The target, a DUF427 domain-containing protein: MTSTQGHQGHTGQTGHTGHRITVEPGTEHVRVVHDGQVLAESRRPIVLRETGCPVRYYLPPEDVRTDLLTASDTRTHCPFKGDASYWSLPDAADLVWAYPDPKPEVAPIKDRFCFYETETVTG

The starting design, a minibinder of 66 residues: DITIYVKDYPSYEEFLKDFYKYVYQFMKYGMSEKQAKLHVVRNYLMMAGPAYAFAAELLKEIEAEQ

Computed backbone of the complex, before any changes:
């Protein structure tokens, strides 16, 4: 039988029936590669799960090659998560985002970077 | 700064009105139409809110363009 080693993470729900967001610490090994370049690699993602959306991995800033990124003027407002700021590569606009002041329901993602495409490394 | 405000749109048509409004803003600042469409639709997909499904369908249409 599989043993359960759950760590009770911060659970953010919006209060909207049918639209749910959870945020939990994960142990996945996440790597972000763009055009052969490793932009980020982490074993400490915050895993955000949202109704109807792909799983998102919010990575600690220390695990991200921020020296390769350029801040963007683009902002988005999500009614459930707050205002996101964006970063780009020279040939890939707004590839990366973060929430500097997230809504309380998703507070654990504060200042963590999320990438448009990520991969999970096996092993 | 261009801020994309995502709403709980009542229809695909209402979503498209906002989508094209933002596309036009990015084109005004130098993007081609296809670049702006991809940029805006990806921002909707990245934030992953109530418009995700509409944006995912729209992305398929944009990528099918020649």
């Amino acid at each position: 039988m599989t043993s359960t080693q759950g760590h009770q993470g911060h659970t953010g729900q919006t209060g909207h029936t049918g639209h749910r967001i959870t945020v939990e610490p994960g142990t996945e090994h996440v790597r972000v590669v763009h055009d052969g370049q490793v932009l980020a690699e982490s074993r400490r993602p915050i895993v955000l799960r949202e109704t109807g959306c792909p799983v998102r991995y919010y990575l600690p800033p220390e695990d991200v090659r921020t020296d390769l990124l350029t801040a963007s003027d683009t902002r988005t407002h999500c009614p459930f998560k707050g205002d996101a700021s964006y970063w780009s590569l020279p040939d890939a606009a707004d590839l990366v985002w973060a929430y500097p002041d997230p809504k309380p329901e998703v507070a654990p993602i504060k200042d963590r970077f999320c990438f448009y495409e990520t991969e999970t490394v096996t092993g | 700064d261009i801020t994309i405000y995502v709403k709980d749109y009542p229809s695909y048509e209402e979503f498209l009105k906002d989508f094209y409004k933002y596309v036009y803003q990015f084109m005004k600042y130098g993007m081609s139409e296809k670049q702006a469409k991809l940029h805006v639709v990806r921002n909707y997909l990245m934030m992953a809110g109530p418009a995700y499904a509409f944006a995912a369908e729209l992305l398929k249409e944009i990528e099918a363009e020649q």

The binder lays its first strand alongside target Arg75 to His77, pairing backbone with backbone. Its second helix crosses target Asp94 and an aromatic patch formed by Tyr86, Trp97 and Tyr116. The following loop and the start of the third helix meet target Pro79, Phe80, Cys53 and Pro54.

All the structures and binding outcomes here come from prediction, and none from measurement. Each variant adds a mutation to the running best, initially the starting design, and is compared with it.

## Position 26, first helix

Would F26Y tighten or loosen the grip on the target? Neither, by prediction. Binder Phe26 has no stable contact, and tyrosine, with its extra hydroxyl, only grazes target Thr74. Backbone hydrogen bonds from binder Ile2 to target Arg75 and binder Ala48 to target Lys81 disappear at little apparent cost. The starting design stays.

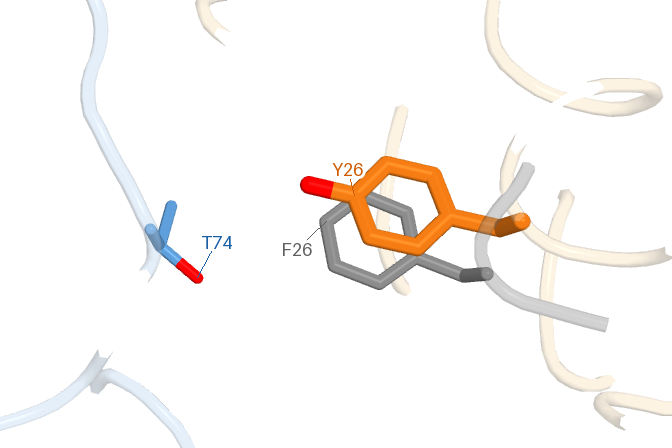
F26Y beside target Thr74, with the old side chain gray, the new one orange and the target blue. Throughout, dashed lines are the polar contacts of just the one model drawn; only those that persist from model to model count as bonds in the text.

## Glutamate at 45

What's the binding verdict on L45E? Indifferent, with no real change expected. Binder Leu45, in the second helix, hydrogen-bonds through its backbone to target Arg56. Glutamate keeps that bond and adds packing and a hydrogen bond with target Tyr116. Binder Gly49 gains a backbone bond to target Glu50, while binder Ala48 loses its bond to target Lys81. The changes bring no clear advantage, so leucine stays.

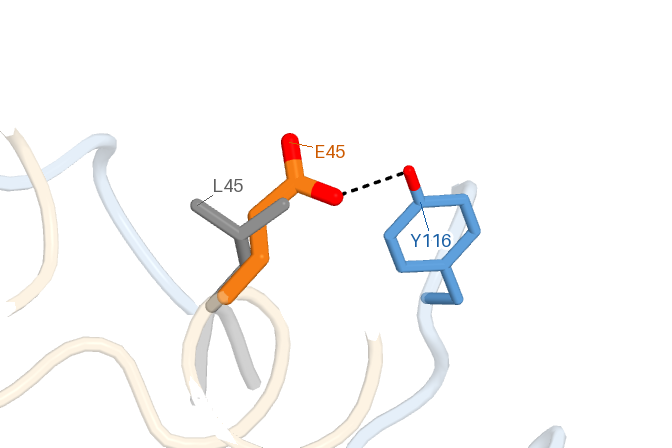
L45E with target Tyr116.

## Tyrosine at 50

Is P50Y likely to hurt the interaction? Yes, predicted binding falls sharply. Binder Pro50, in the loop after the second helix, rests against target Pro79 and Phe80. With tyrosine, the binder cannot be placed reliably, so there are no new contacts to read. Proline's compact ring may both fit this surface and hold the loop in shape, and we keep it.

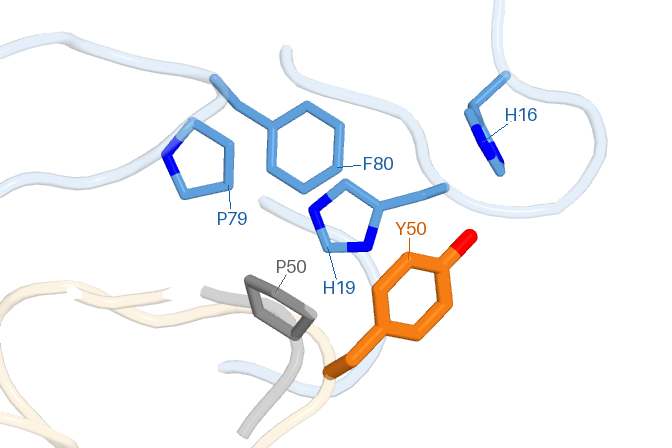
P50Y laid onto the earlier design's pose, with target His16, His19, Pro79 and Phe80.

## Tyrosine at 46

Can you say whether M46Y raises binding? It doesn't; predicted binding is flat. Binder Met46, in the second helix, lies against target Tyr86, Asp94, Trp97 and Tyr116. Tyrosine keeps the aromatic neighbors and loses the aspartate. The patch seems to accept another ring without rewarding it, and the mutation is left behind.

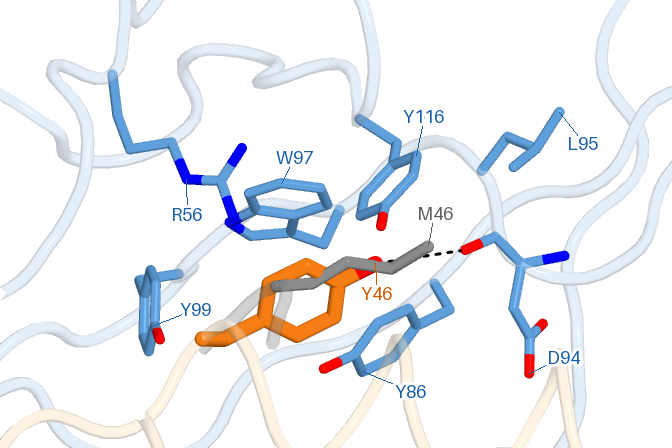
M46Y among target residues including Tyr86, Asp94, Trp97 and Tyr116.

## Methionine at 45

Would dropping L45M from the panel mean missing a better binder? No, it is modelled to bind about the same, and it goes. Like leucine, binder Met45 makes just the backbone hydrogen bond to target Arg56. Since glutamate also ties, side chain identity appears to matter little here.

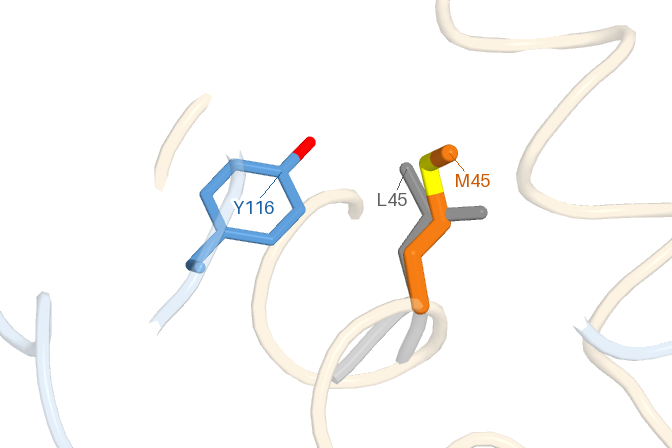
L45M with target Tyr116.

## Position 43, second helix

Would N43E tighten the grip or loosen it? Neither is expected. Binder Asn43 touches target Thr76 and hydrogen-bonds to target Asp94. Glutamate instead meets target Thr74 and Tyr86, bringing its negative charge near that aspartate, and binder Ile2 loses its backbone bond to target Arg75. The new packing may offset these drawbacks. Asparagine stays.

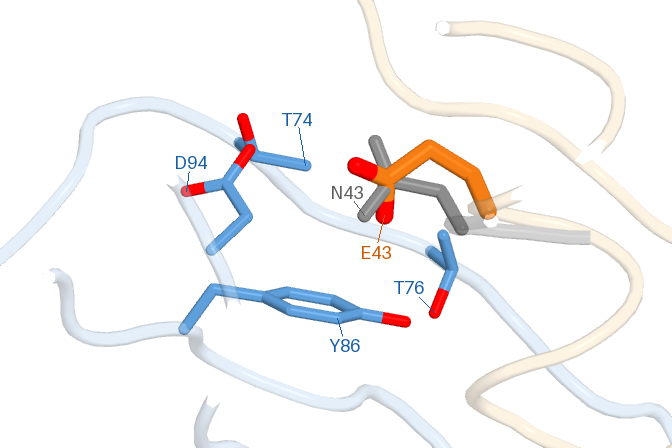
N43E with target Thr74, Thr76, Tyr86 and Asp94.

## Alanine at 46

What's the verdict on M46A? Favorable, with stronger binding predicted, so this becomes the running best. Binder Ala46 still reaches target Tyr86, Trp97 and Tyr116, giving up methionine's contact with target Asp94. Binder Arg42 gains a backbone hydrogen bond to target Tyr116, though binder Ala48 loses its bond to target Lys81. Perhaps a methyl group lets the helix settle against the rings more comfortably than methionine or tyrosine does.

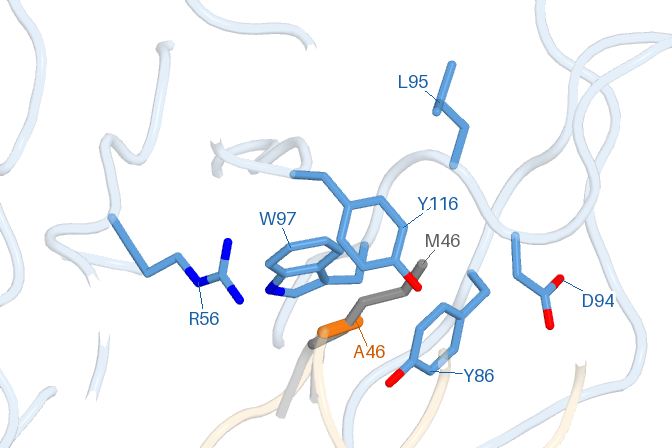
M46A among target residues including Tyr86, Asp94, Trp97 and Tyr116.

## Serine at 46

Could you tell me whether A46S is likely to hurt? Yes, it is predicted to weaken binding. Binder Ser46 holds on to target Tyr86 and Trp97 but loses Tyr116. Farther off, binder Asp1 stops packing against target Asp73, and binder Asp8 lets go of target His16. Small size alone seems insufficient, plausibly because a hydroxyl gives up water to sit against these rings. Alanine remains.

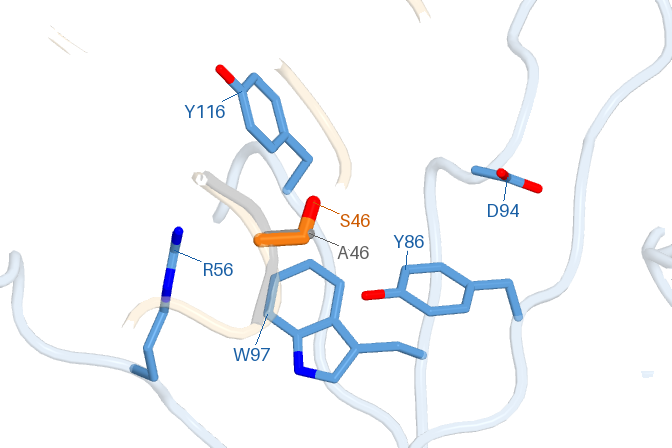
A46S among target residues including Tyr86, Trp97 and Tyr116.

## Position 9, after the strand

Does Y9L raise binding? It doesn't; it lowers predicted binding greatly, and tyrosine stays. Binder Tyr9 sits in a loop with no lasting target contact, yet the leucine variant has no dependable binding arrangement. The contacts don't explain this, although the ring might support the binder's own fold.

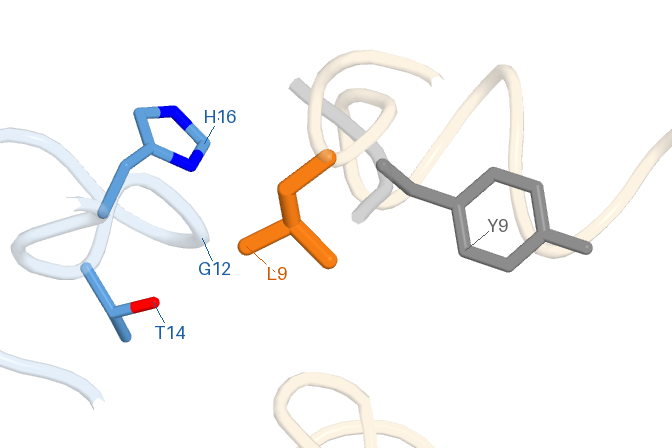
Y9L laid onto the earlier design's pose, with target Gly12, Thr14 and His16.

## Position 3, in the strand

If we drop T3E, do we miss a better binder? No, computed binding declines, so it can go. Binder Thr3 lies against target Arg75 and Thr76, whereas glutamate keeps only the arginine. Binder His39 also loses a hydrogen bond to target Thr74, while binder Arg42 gains packing against target Tyr116. Threonine's branched shape favors strands, which may count for more than placing a negative charge beside arginine.

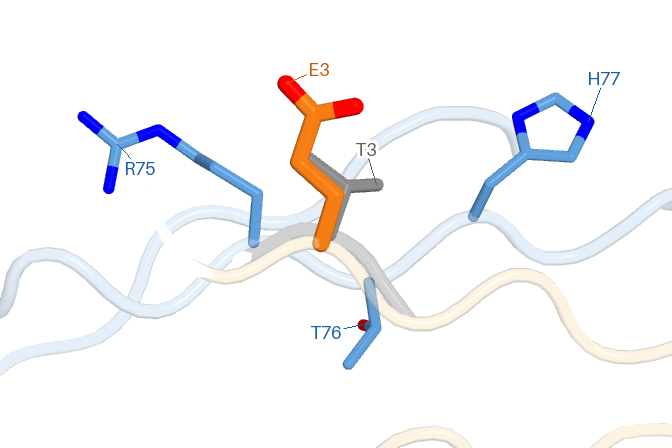
T3E with target Arg75, Thr76 and His77.

## Position 6, at the strand's end

Would V6A tighten or loosen the hold? Tighten it, the prediction says, making this the running best. In the loop just past the strand, binder Ala6 keeps valine's backbone pairing with target His77. Elsewhere, binder His39 loses its hydrogen bond to target Thr74, and target Tyr116 loses its bond with binder Arg42 and its packing with binder Ala46. These contacts don't account for the gain.

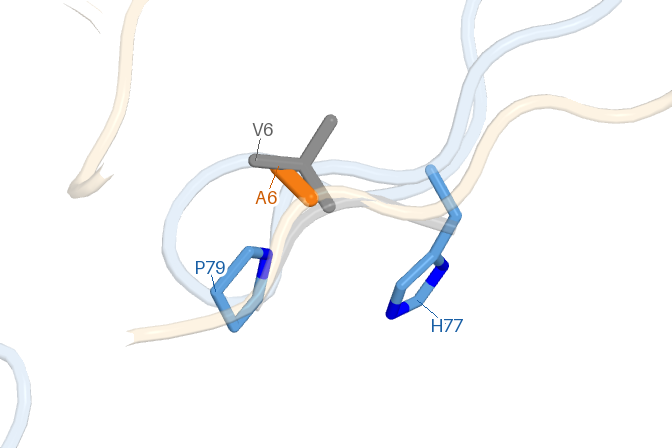
V6A with target His77 and Pro79.

## Position 48, after the second helix

What's the binding verdict on A48Q? Favorable, with stronger binding expected, and the mutation joins the running best. Binder Ala48 touches target Cys53, and glutamine keeps that contact while extending to target Arg56. A longer, uncharged polar side chain probably suits this spot because it can lie along arginine without repelling it.

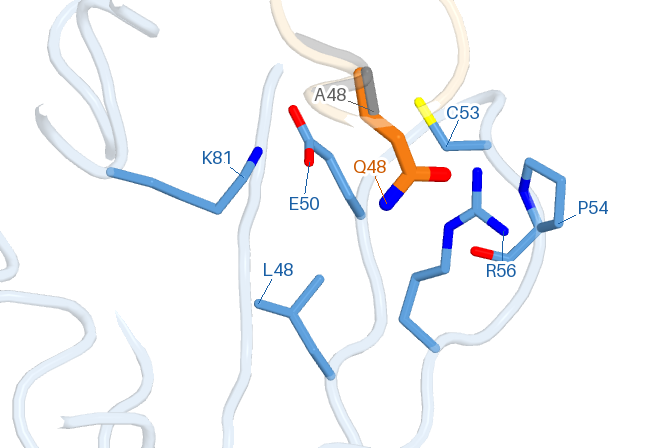
A48Q among target residues including Cys53, Pro54 and Arg56.

## Alanine at 4

Is I4A likely to harm the interaction? Yes, the predicted loss is large, and isoleucine stays. Binder Ile4 sits mid-strand, its backbone bonded to those of target Arg75 and His77. The alanine variant yields no trustworthy placement. Alanine has the same backbone groups, so the branched side chain may be what holds them in position for pairing.

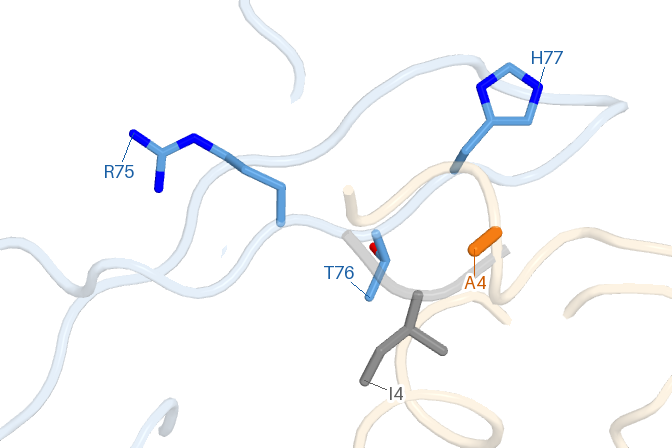
I4A laid onto the earlier design's pose, with target Arg75, Thr76 and His77.

## Leucine at 4

Can you say whether I4L raises binding? It doesn't; modelled binding drops, so we keep isoleucine. The binder sits differently, and its Leu4 makes no consistent contact where isoleucine pairs with target Arg75 and His77. Leucine is the same size but branches farther from the backbone. Together with alanine, it suggests that this position needs both bulk and a strand-favoring shape.

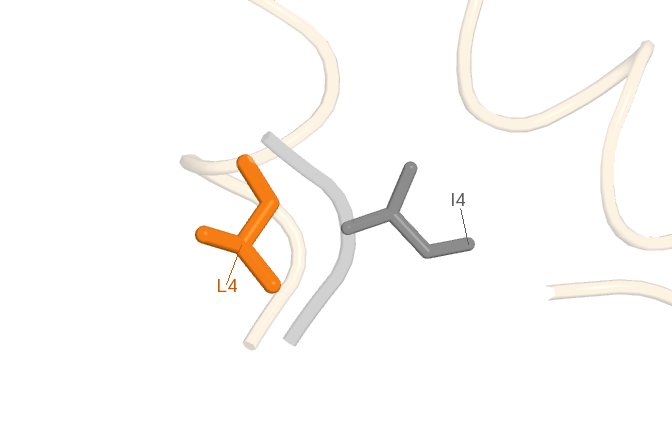
I4L, with the old binder laid onto the new pose and no target residue near enough to draw.

## Tryptophan at 50

Would leaving out P50W mean missing a better binder? No, predicted binding is far weaker, and proline stays. The binder shifts, and its Trp50 finds no stable replacement for proline's contacts with target Pro79 and Phe80. As with tyrosine, the cause could be excess bulk, lost loop rigidity or both.

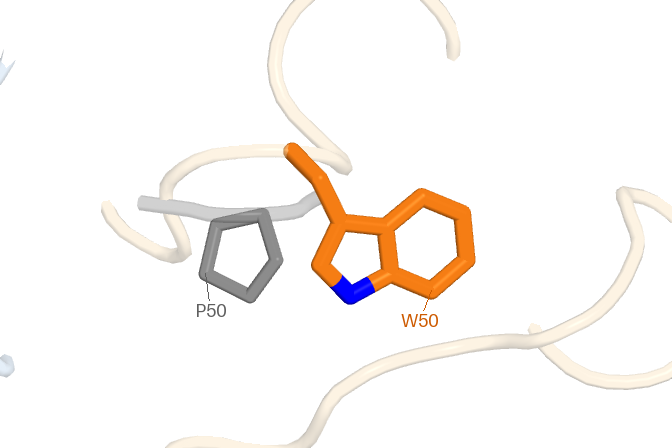
P50W, with the old binder laid onto the new pose and no target residue within drawing range.

## Position 1, the amino terminus

Would D1Q tighten or loosen the grip? It is predicted to tighten it, and this becomes the running best. Binder Asp1 lies against target Asp73, putting negative charges close together. Neutral glutamine rests against target Arg75 instead. Relief of repulsion is a likely reason, perhaps helped by the new packing.

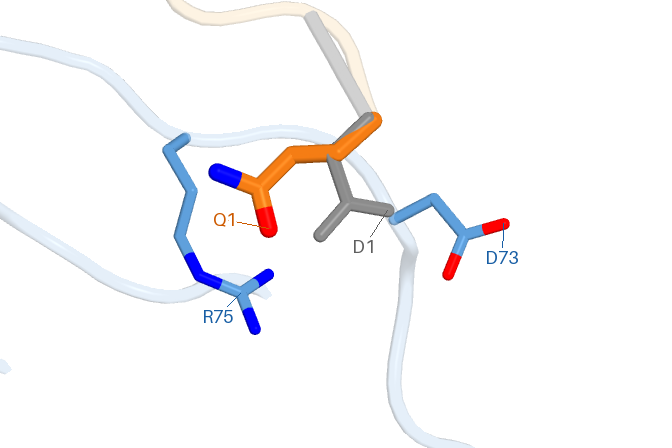
D1Q with target Asp73 and Arg75.

## Position 49, within the loop

What's the verdict on G49P? Unfavorable, with much weaker binding predicted, so glycine stays. Binder Gly49 makes a backbone hydrogen bond to target Glu50, while proline merely brushes target Cys78. Binder Arg42 and Ala46 lose their contacts with target Tyr116, although binder Leu45 now meets that ring and binder Gln48 gains a hydrogen bond to target Arg56. Proline lacks a backbone amide hydrogen and restricts how a loop turns, and either could explain the loss.

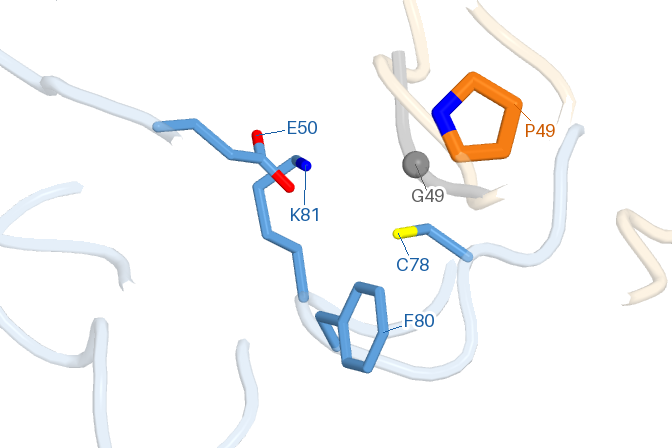
G49P with target Glu50, Cys78, Phe80 and Lys81.

## What the target wants

The best design overall carries D1Q/V6A/M46A/A48Q. It is predicted to bind far better than the starting design, with a confidently modelled interface.

Its sequence: QITIYAKDYPSYEEFLKDFYKYVYQFMKYGMSEKQAKLHVVRNYLAMQGPAYAFAAELLKEIEAEQ

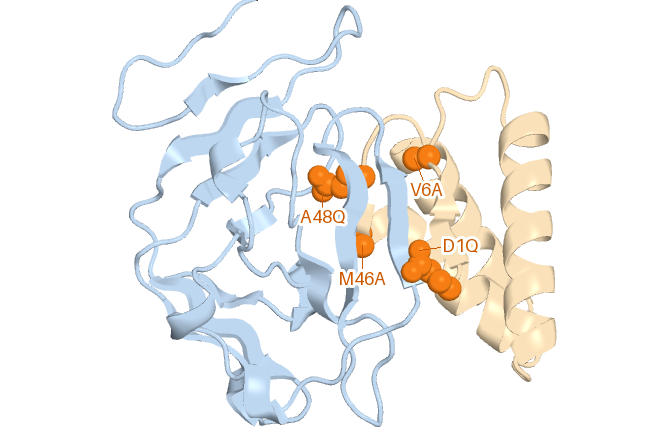
The whole final complex, with the target pale blue, the binder pale orange and the side chains that differ from the start as orange spheres.

The predictions favor a binder whose Ile2, Ile4 and Ala6 pair their backbones along target Asp73, Arg75 and His77. Here they prefer side chains that branch next to the backbone at binder positions 3 and 4, with threonine ahead of glutamate and isoleucine ahead of leucine or alanine. They also prefer neutral glutamine to aspartate at 1, and alanine to valine at 6.

In the second helix, they favor small, nonpolar alanine at 46 against target Tyr86, Trp97 and Tyr116, over larger side chains or polar serine. Binder His39 and Asn43 hydrogen-bond to target Asp94, and binder Met47 lies against target Thr76 and Cys78, though positions 39 and 47 are untested. Binder positions 26, 43 and 45 tolerate the mutations tried without predicted benefit.

In the following loop, they favor binder Gln48 reaching target Cys53, Arg56 and the backbone of Pro54, binder Gly49 bonding to target Glu50, and binder Pro50 against target Pro79 and Phe80. They weigh heavily against proline at 49, large aromatics at 50, and leucine in place of binder Tyr9, even though that tyrosine has no lasting contact with the target.